# Editing a nanobody against ribosomal protein eL13, one step at a time

The surface in question is a mixed one: the side of a helix where leucines alternate with charged residues, and next to it a loop that offers a small greasy patch and an arginine. It belongs to eL13, a protein of the large ribosomal subunit, here from the archaeal TACK group. The binder is a nanobody, which reaches its target mainly through three loops, CDR1, CDR2 and CDR3.

Target, eL13: MSAPVVRSPGQRKFREGRGFSVGELRAAGLTLREAEELGIRVDPRRRTVHSWNVEKLERLKAELAKSRQA

Starting nanobody: QVQLQESGGGTVQPGGSLKLSCSAAPEDISNIHNMGWFRQAPGQEREFVAGINFLLDSPYYADSVKGRFTISRDNAMNAVYLQMNSVKAEDTAVYYCAASKAPYPFRRVEDVDYWGQGTQVTVSS

Computed backbone of the complex, before any changes:
Amino acid sequence: MSAPVVRSPGQRKFREGRGFSVGELRAAGLTLREAEELGIRVDPRRRTVHSWNVEKLERLKAELAKSRQA
Amino acid sequence: QVQLQESGGGTVQPGGSLKLSCSAAPEDISNIHNMGWFRQAPGQEREFVAGINFLLDSPYYADSVKGRFTISRDNAMNAVYLQMNSVKAEDTAVYYCAASKAPYPFRRVEDVDYWGQGTQVTVSS
């Protein structure tokens, strides 16, 4: 991961491309190690779990599974 | 087959700004999950600059351009843009639009499925 972890500067704007919380990863069934291997940006200071962020991670997992079956 | 068309390259003074554009055709790019930019300076390997992952709806950047370049997407178009601000001499390179079917953020040349033809950016005083 060449990009630094982006800290949460505020409430709403952070969730849209800064970094996912560990809770959001867990809710989507991803470990921190898997996120790092995939290059998914994680912000360890965020403690919120937003359903729309979990959905993004779930969509990524679904697409990853499809590409591995091909 | 995806065709990538870059535009916006040219000469810019140090500290200046330039905006690059890339559009993808044909219109159905539903299996493309990343688009972005790589660059290659003379005598150097092609290196990652910036990308946006469409599944995560998130941009990501090489450290060398962070804070100076911004990638964005036109949601209604199959297009991405690279706003280059505070350019430096070391930003001189051929900039390649790149697209990937990988569902995860791409950063390496081997992750790229489609390349544009490249557009020259020259930073000169």

Residues are numbered sequentially along each chain as shown, not by an antibody scheme. The complexes are modelled, and "better" or "poorer" reflects a predicted interface score; no affinity has been measured.

In the starting model, the binder's His33 (CDR1) hydrogen-bonds to the target's Glu63. From CDR2, Leu55 lies against target Leu60 and Glu63, while Leu56 meets target Phe20, Ile40 and Leu60. From CDR3, Pro103 rests on Glu63 and Leu64, Tyr104 on Leu38, and Pro105 on Gly39. Each step edits the parent, meaning the best design so far, and an edit is carried forward only if it makes a better predicted binder.

## 1. Lysine in place of His33

His33 sits in CDR1, where it both hydrogen-bonds to the target's Glu63 and lies against it. Lysine brings a positive charge towards that acid.

The edited design is a poorer predicted binder, so the parent stays. Lys33 still lies against Glu63, but the hydrogen bond is gone and the whole pose shifts. Opposite charge alone apparently does not make up for the lost bond.

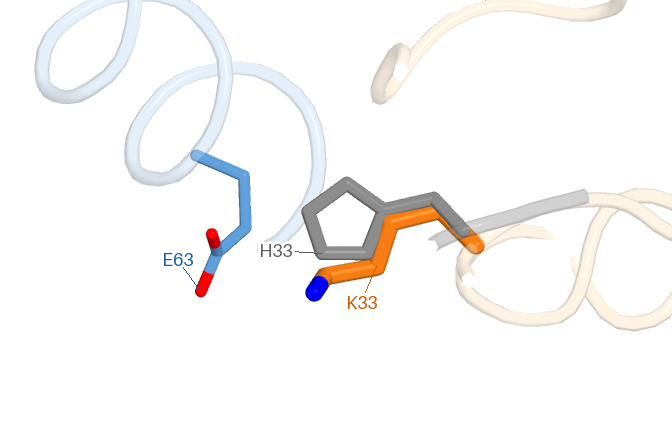
Lysine in place of His33, with the target's Glu63 in blue, the old side chain in gray and the new one in orange. Throughout, dashed lines are the polar contacts of just the one model drawn; the text follows the consensus of the predictions, so the two can differ.

## 2. Threonine in place of Ser58

Ser58, in CDR2, has no steady contact with the target. Threonine adds one methyl group and keeps the hydroxyl.

This one is about as good a predicted binder as the parent, which is kept. Thr58 now touches the target's Phe14, while the backbone hydrogen bond from the binder's Leu55 to target Arg59 disappears. The small gain and the loss may simply cancel.

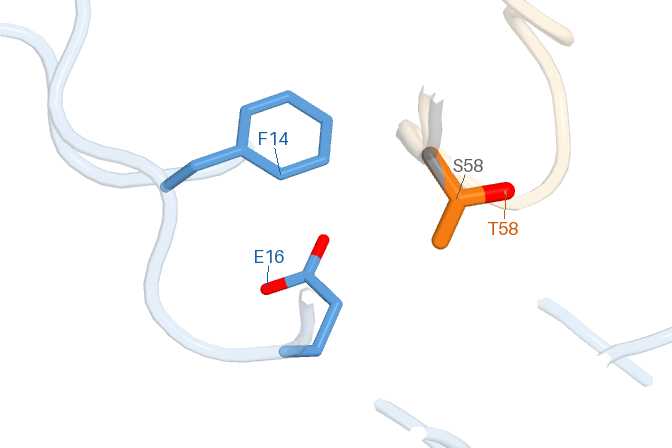
Threonine in place of Ser58, near target Phe14 and Glu16, with the old binder laid onto the new pose.

## 3. Isoleucine in place of Pro103

Pro103 is a CDR3 residue resting on the target's Glu63 and Leu64. Isoleucine is also nonpolar, but it is branched and lacks proline's ring.

The result is a much poorer predicted binder, and the parent stands. The model no longer settles on a placement it can trust, so there are no new contacts to read. Since both residues are greasy, the proline's rigid shape is probably what matters here.

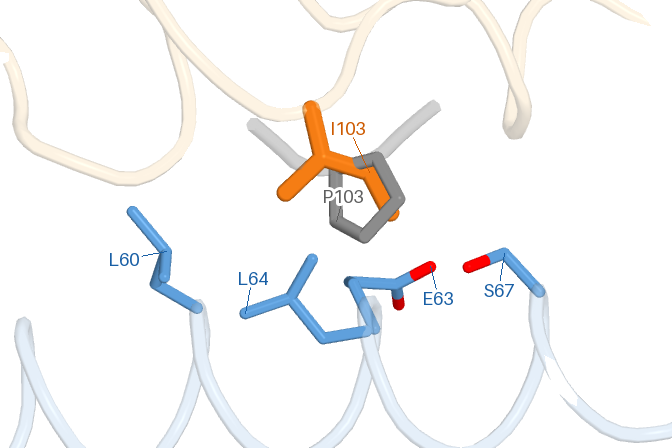
Isoleucine in place of Pro103, beside target Leu60, Glu63, Leu64 and Ser67.

## 4. Tryptophan in place of Asp57, leucine in place of Pro59

Both positions are in CDR2, and both only graze the target in the parent: Asp57 at Lys56, Pro59 at Arg41. The edits put two large nonpolar side chains there.

Predicted binding comes out level with the parent, which remains in place. The contacts do increase: Trp57 covers target Arg12, Phe14 and Lys56, and Leu59 reaches Phe14 and Arg15, with a backbone-to-backbone hydrogen bond to Arg15. Against that, Leu55 loses its backbone bond to Arg59. More contact surface evidently need not mean a better score, and the pair cannot be separated.

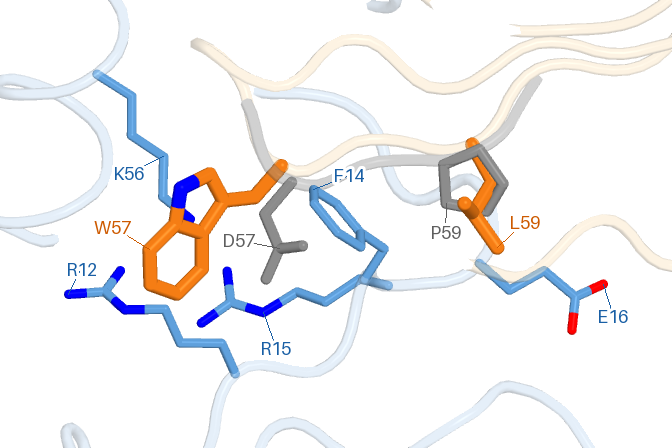
Tryptophan in place of Asp57 and leucine in place of Pro59, near target Arg12, Phe14, Arg15, Glu16 and Lys56, with the old binder laid onto the new pose.

## 5. Methionine in place of Ser58

Step 2 tried this CDR2 position with a small change. The parent still has Ser58, with no steady contact, and methionine is a much longer, flexible, nonpolar side chain.

With it, the design is a better predicted binder and becomes the new parent. Met58 lies across the target's Ile40 and Arg41, and the neighbouring Leu56 now also touches target Leu57. A likely reason is that methionine is long and greasy enough to cover a patch serine leaves bare.

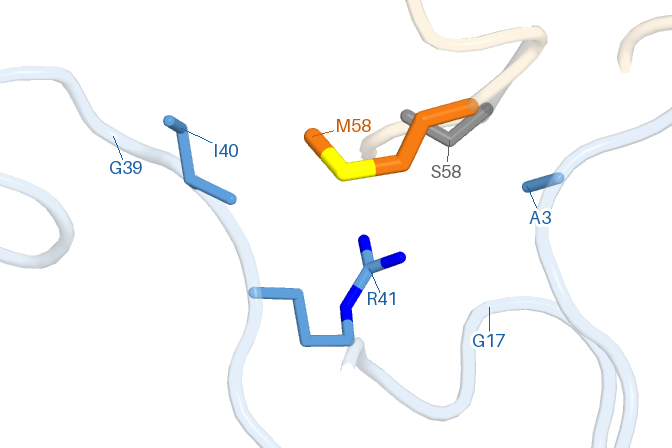
Methionine in place of Ser58, close to target Ala3, Gly17, Gly39, Ile40 and Arg41.

## 6. Isoleucine in place of Met58, threonine in place of Pro59

Met58 now covers target Ile40 and Arg41, and next to it the backbone of Pro59 hydrogen-bonds to Arg41. The edits shorten the first side chain and swap the proline for a small polar residue.

Together they give a poorer predicted binder, and the parent is retained. Ile58 has no steady contact, Thr59 just brushes target Glu16, and the pose shifts. The binder's Arg107 gains a hydrogen bond to the backbone of target Gly39, but its Lys66 ends up near target Arg41, positive beside positive. Losing the contacts around Arg41 probably hurts, though which edit is responsible stays open.

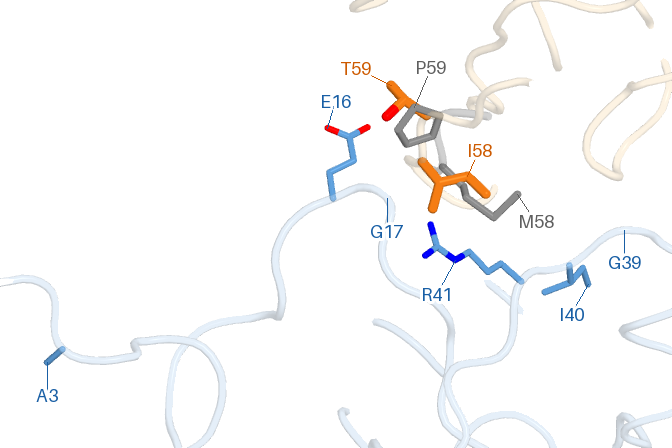
Isoleucine in place of Met58 and threonine in place of Pro59, around target Ala3, Glu16, Gly17, Gly39, Ile40 and Arg41.

## 7. Methionine in place of Leu56

Leu56, in CDR2, is surrounded by target side chains: Phe20, Ile40, Leu57 and Leu60. Methionine is nonpolar too, but longer and unbranched.

That makes a much poorer predicted binder, so Leu56 is kept. No reliable placement emerges, and the contacts cannot say why. The sensitivity to such a mild change hints that shape counts here as well as greasiness.

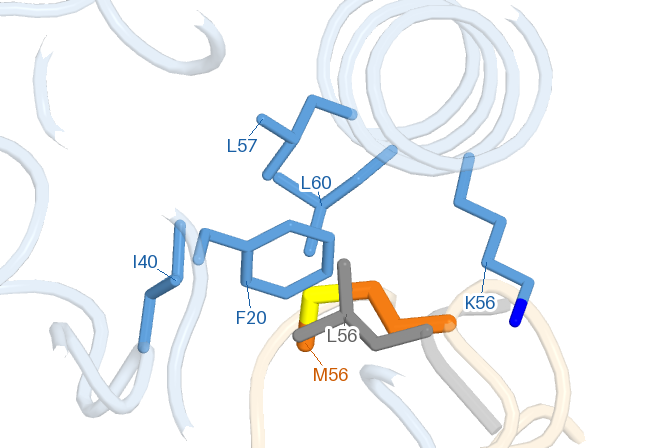
Methionine in place of Leu56, among target Phe20, Ile40, Lys56, Leu57 and Leu60.

## 8. Glutamine in place of Leu55

Leu55 is the CDR2 neighbour, lying against target Leu60 and Glu63 while its backbone hydrogen-bonds to Arg59. Glutamine is of similar length but ends in a polar amide.

The outcome is a much poorer predicted binder, and the parent is unchanged. Again the model finds no dependable pose. Placing a polar group where a nonpolar one met Leu60 is a plausible cause.

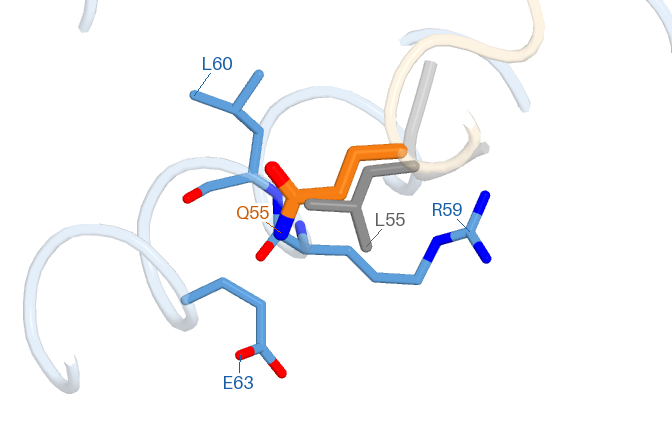
Glutamine in place of Leu55, near target Arg59, Leu60 and Glu63, with the variant laid onto the earlier design's pose.

## 9. Glutamate in place of Tyr104, aspartate in place of Pro105

In CDR3, Tyr104 lies against the target's Leu38 and Leu64, and Pro105 lightly touches Leu38 and Gly39. The edits give both positions a negative charge.

The double edit is a much poorer predicted binder and is dropped. Glu104 keeps Leu64 but loses Leu38, Asp105 only skims Gly39, the pose shifts, and Leu56 loses its contact with Ile40. Charged groups are poor partners for leucines, which may explain the drop, but the two edits are not tested apart.

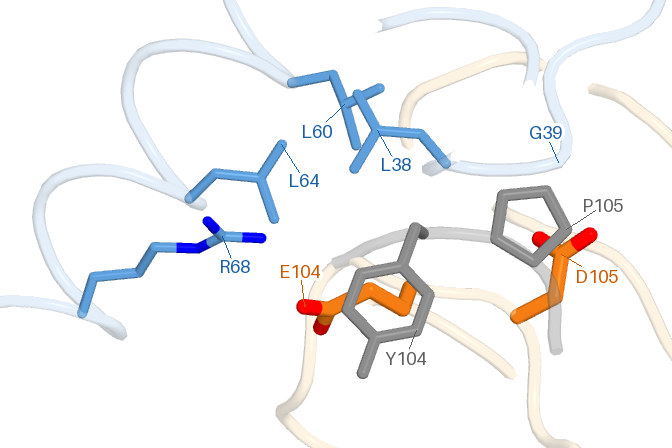
Glutamate in place of Tyr104 and aspartate in place of Pro105, by target Leu38, Gly39, Leu60, Leu64 and Arg68.

## 10. Glutamate in place of His33, tyrosine in place of Met58

His33 hydrogen-bonds to target Glu63, and Met58 covers Ile40 and Arg41. One edit puts an acid opposite an acid; the other swaps a flexible chain for an aromatic ring.

Combined, they yield a much poorer predicted binder, and the parent holds. Neither new residue has a position that can be trusted. Repulsion between Glu33 and Glu63 is a reasonable suspect, but the tyrosine could share the blame.

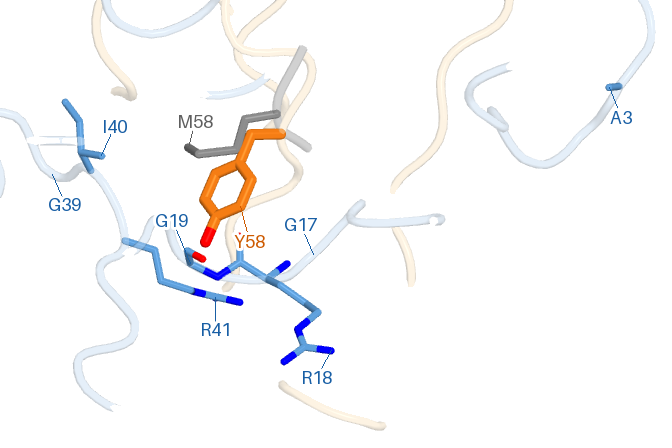
Tyrosine in place of Met58, around target Ala3, Gly17, Arg18, Gly19, Gly39, Ile40 and Arg41.

## 11. Tyrosine in place of Leu55

Leu55 still rests on target Leu60 and Glu63, with its backbone bonded to Arg59. Tyrosine offers a larger, aromatic side chain.

It makes a much poorer predicted binder, and leucine stays. The pose is once more unreliable, so the reason has to be guessed: the ring is probably too bulky for this spot.

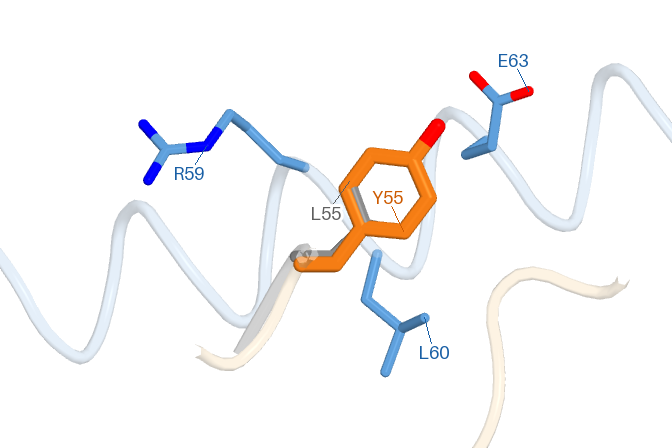
Tyrosine in place of Leu55, near target Arg59, Leu60 and Glu63.

## 12. Valine in place of Leu56

Leu56 touches target Phe20, Ile40, Leu57 and Leu60. Valine keeps the greasy character in a smaller side chain.

The edit produces a poorer predicted binder, though the fall is less steep than with methionine in step 7, and the parent remains. Val56 still meets Phe20, Leu57 and Leu60 and gains Lys56, but it no longer reaches Ile40. The shorter side chain likely leaves that side of the contact unfilled.

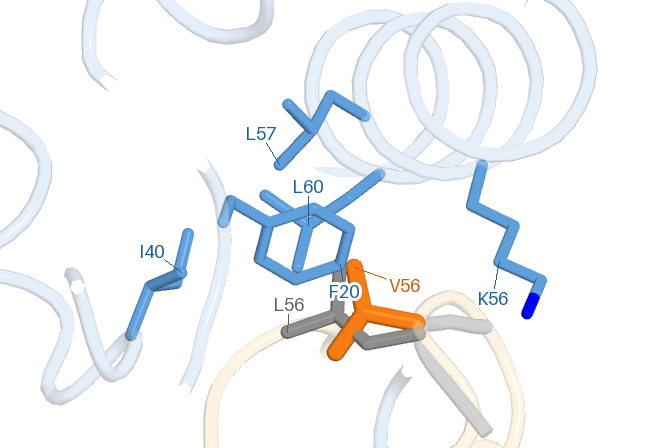
Valine in place of Leu56, among target Phe20, Ile40, Lys56, Leu57 and Leu60.

## 13. Tyrosine in place of Asp57

In the current parent, Asp57 of CDR2 forms a salt bridge with the target's Lys56. Tyrosine gives up the charge for an aromatic ring.

As a predicted binder the variant is neither better nor poorer, and Asp57 is kept. Tyr57 still lies against Lys56, without the salt bridge, and the pose shifts. Contact with the ring may roughly offset the lost charge pairing.

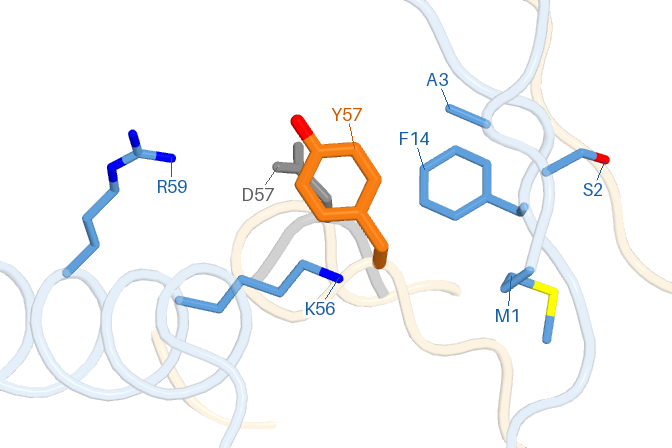
Tyrosine in place of Asp57, near target Met1, Ser2, Ala3, Phe14, Lys56 and Arg59.

## 14. Isoleucine in place of Leu55

Leu55 has its usual contacts with Leu60 and Glu63 and the backbone bond to Arg59. Isoleucine has the same atoms, branched closer to the backbone.

Here the edit is a better predicted binder, and isoleucine joins the parent. Ile55 touches Arg59, Leu60 and Glu63, the backbone hydrogen bond is no longer seen, and the pose shifts. The side chain stays nonpolar and equal in size, which fits the position, but the contacts do not clearly show why it beats leucine.

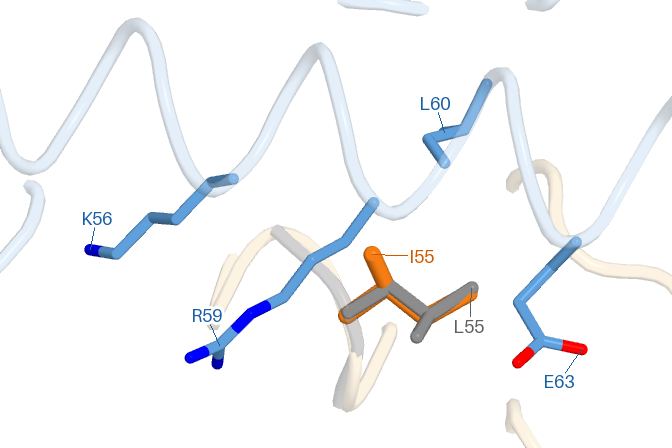
Isoleucine in place of Leu55, near target Lys56, Arg59, Leu60 and Glu63.

## 15. Valine in place of Pro105

Pro105, in CDR3, rests on target Gly39. Valine is also small and nonpolar, but its backbone is free to donate a hydrogen bond.

Predicted binding hardly moves, and proline stays in the parent. Val105 keeps Gly39 and adds a backbone-to-backbone hydrogen bond with Leu38, while Tyr104 loses its contact with Leu64. One gain and one loss may balance out.

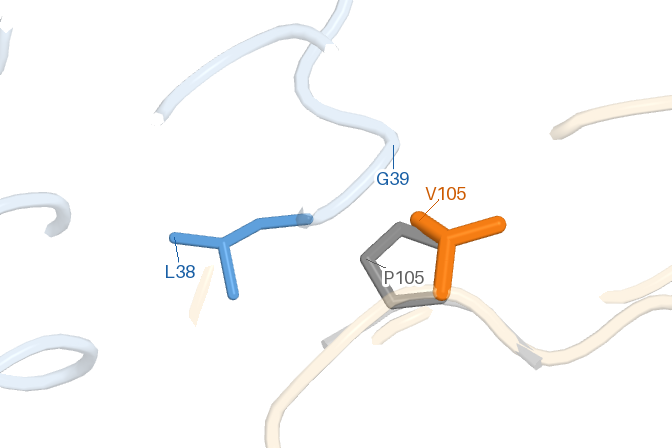
Valine in place of Pro105, beside target Leu38 and Gly39.

## 16. Leucine in place of Ile29

Ile29 is in CDR1 and has no steady contact with the target. Leucine is its isomer, equally greasy.

The two designs are equivalent predicted binders, so the parent is left alone. Leu29 makes no steady contact either, although the pose shifts. A near-neutral swap away from the interface would be expected to do little.

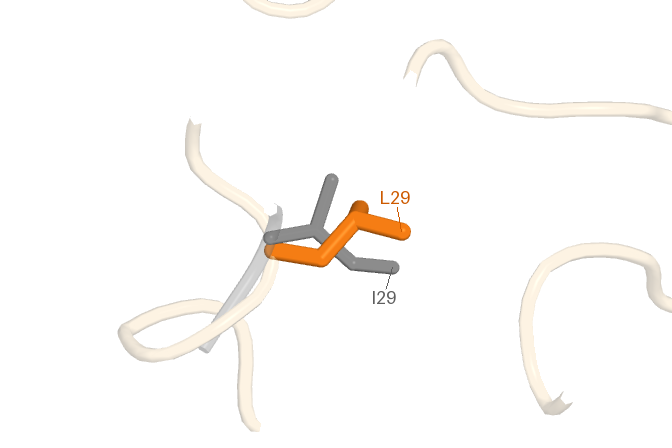
Leucine in place of Ile29, with the old binder laid onto the new pose and no target residue close enough to be drawn.

## 17. Tyrosine in place of Leu56, isoleucine in place of Tyr104

Leu56 meets target Phe20, Ile40, Lys56 and Leu60, and Tyr104 lies against Leu38 and Leu64. The edits enlarge the first side chain and remove the aromatic ring from the second.

The pair is a much poorer predicted binder, and neither edit is kept. No credible placement results for either residue. Tyrosine may be too large at position 56, but the loss cannot be divided between the two.

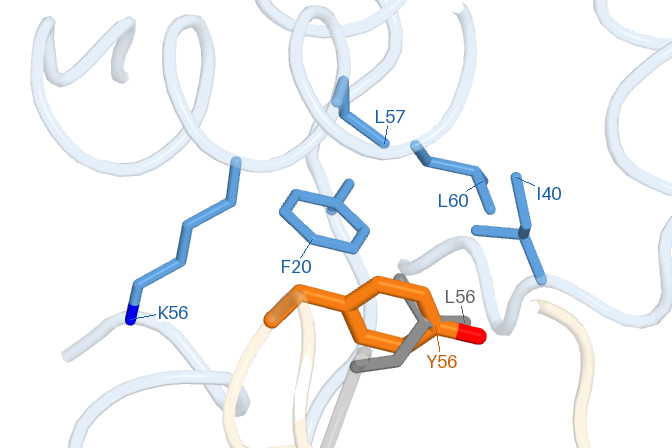
Tyrosine in place of Leu56, among target Phe20, Ile40, Lys56, Leu57 and Leu60.

## 18. Glutamate in place of Asp57, glutamate in place of Asp111

Asp57 lightly touches target Lys13 and Lys56 in this parent, and Asp111, in CDR3, has no steady contact. Both edits keep the negative charge and lengthen the side chain.

The double edit is a better predicted binder and is carried forward. Glu57 now lies against Lys56 and forms a salt bridge with it, while Glu111 still touches nothing steadily. The extra reach at position 57 is the likelier reason, though the edits are never tried singly.

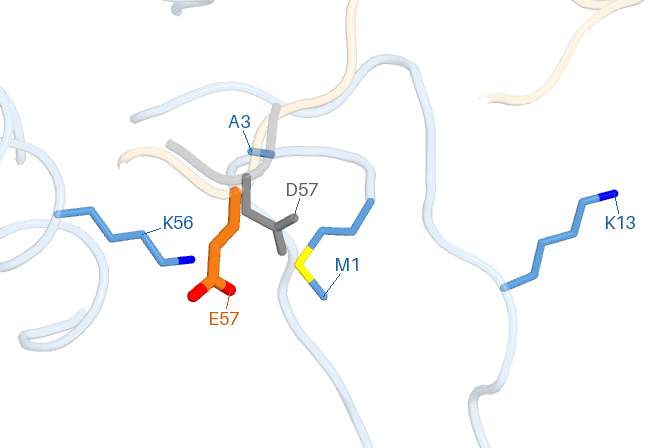
Glutamate in place of Asp57, near target Met1, Ala3, Lys13 and Lys56.

## The final design and what this target wants

The overall best is the design from step 18. It carries Ile55, Glu57, Met58 and Glu111, and is a far better predicted binder than the start, with moderate confidence in its modelled interface.

Final nanobody: QVQLQESGGGTVQPGGSLKLSCSAAPEDISNIHNMGWFRQAPGQEREFVAGINFILEMPYYADSVKGRFTISRDNAMNAVYLQMNSVKAEDTAVYYCAASKAPYPFRRVEEVDYWGQGTQVTVSS

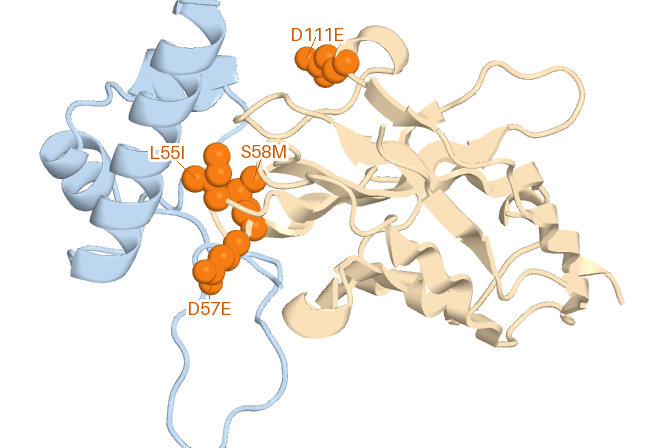
The whole final complex, target in pale blue and binder in pale orange, with the side chains that differ from the start as orange spheres.

The predictions favor a greasy, closely fitted centre in CDR2. Position 56 wants leucine: valine and methionine both score lower, as does tyrosine in a double edit. Position 55, facing the target's Leu60 and Glu63, wants a branched nonpolar side chain, isoleucine over leucine, and neither glutamine nor tyrosine. Position 58 favors methionine over Ser58 to cover Ile40 and Arg41; isoleucine and tyrosine do worse there, but only in company with other edits.

Around that centre, charge matters. Position 57 appears to suit an acid long enough to pair with the target's Lys56, although tyrosine equals aspartate there, and glutamate's gain is shared with the edit at 111. Facing the target's Glu63, His33 is preferred to lysine, and glutamate looks risky, though it is only tried alongside another edit.

In CDR3, the predictions favor keeping Pro103 against Glu63 and Leu64, and Tyr104 against Leu38 and Leu64, with the evidence on Tyr104 coming only from double edits. Position 105 tolerates proline or valine; acids at 104 and 105 together are best avoided.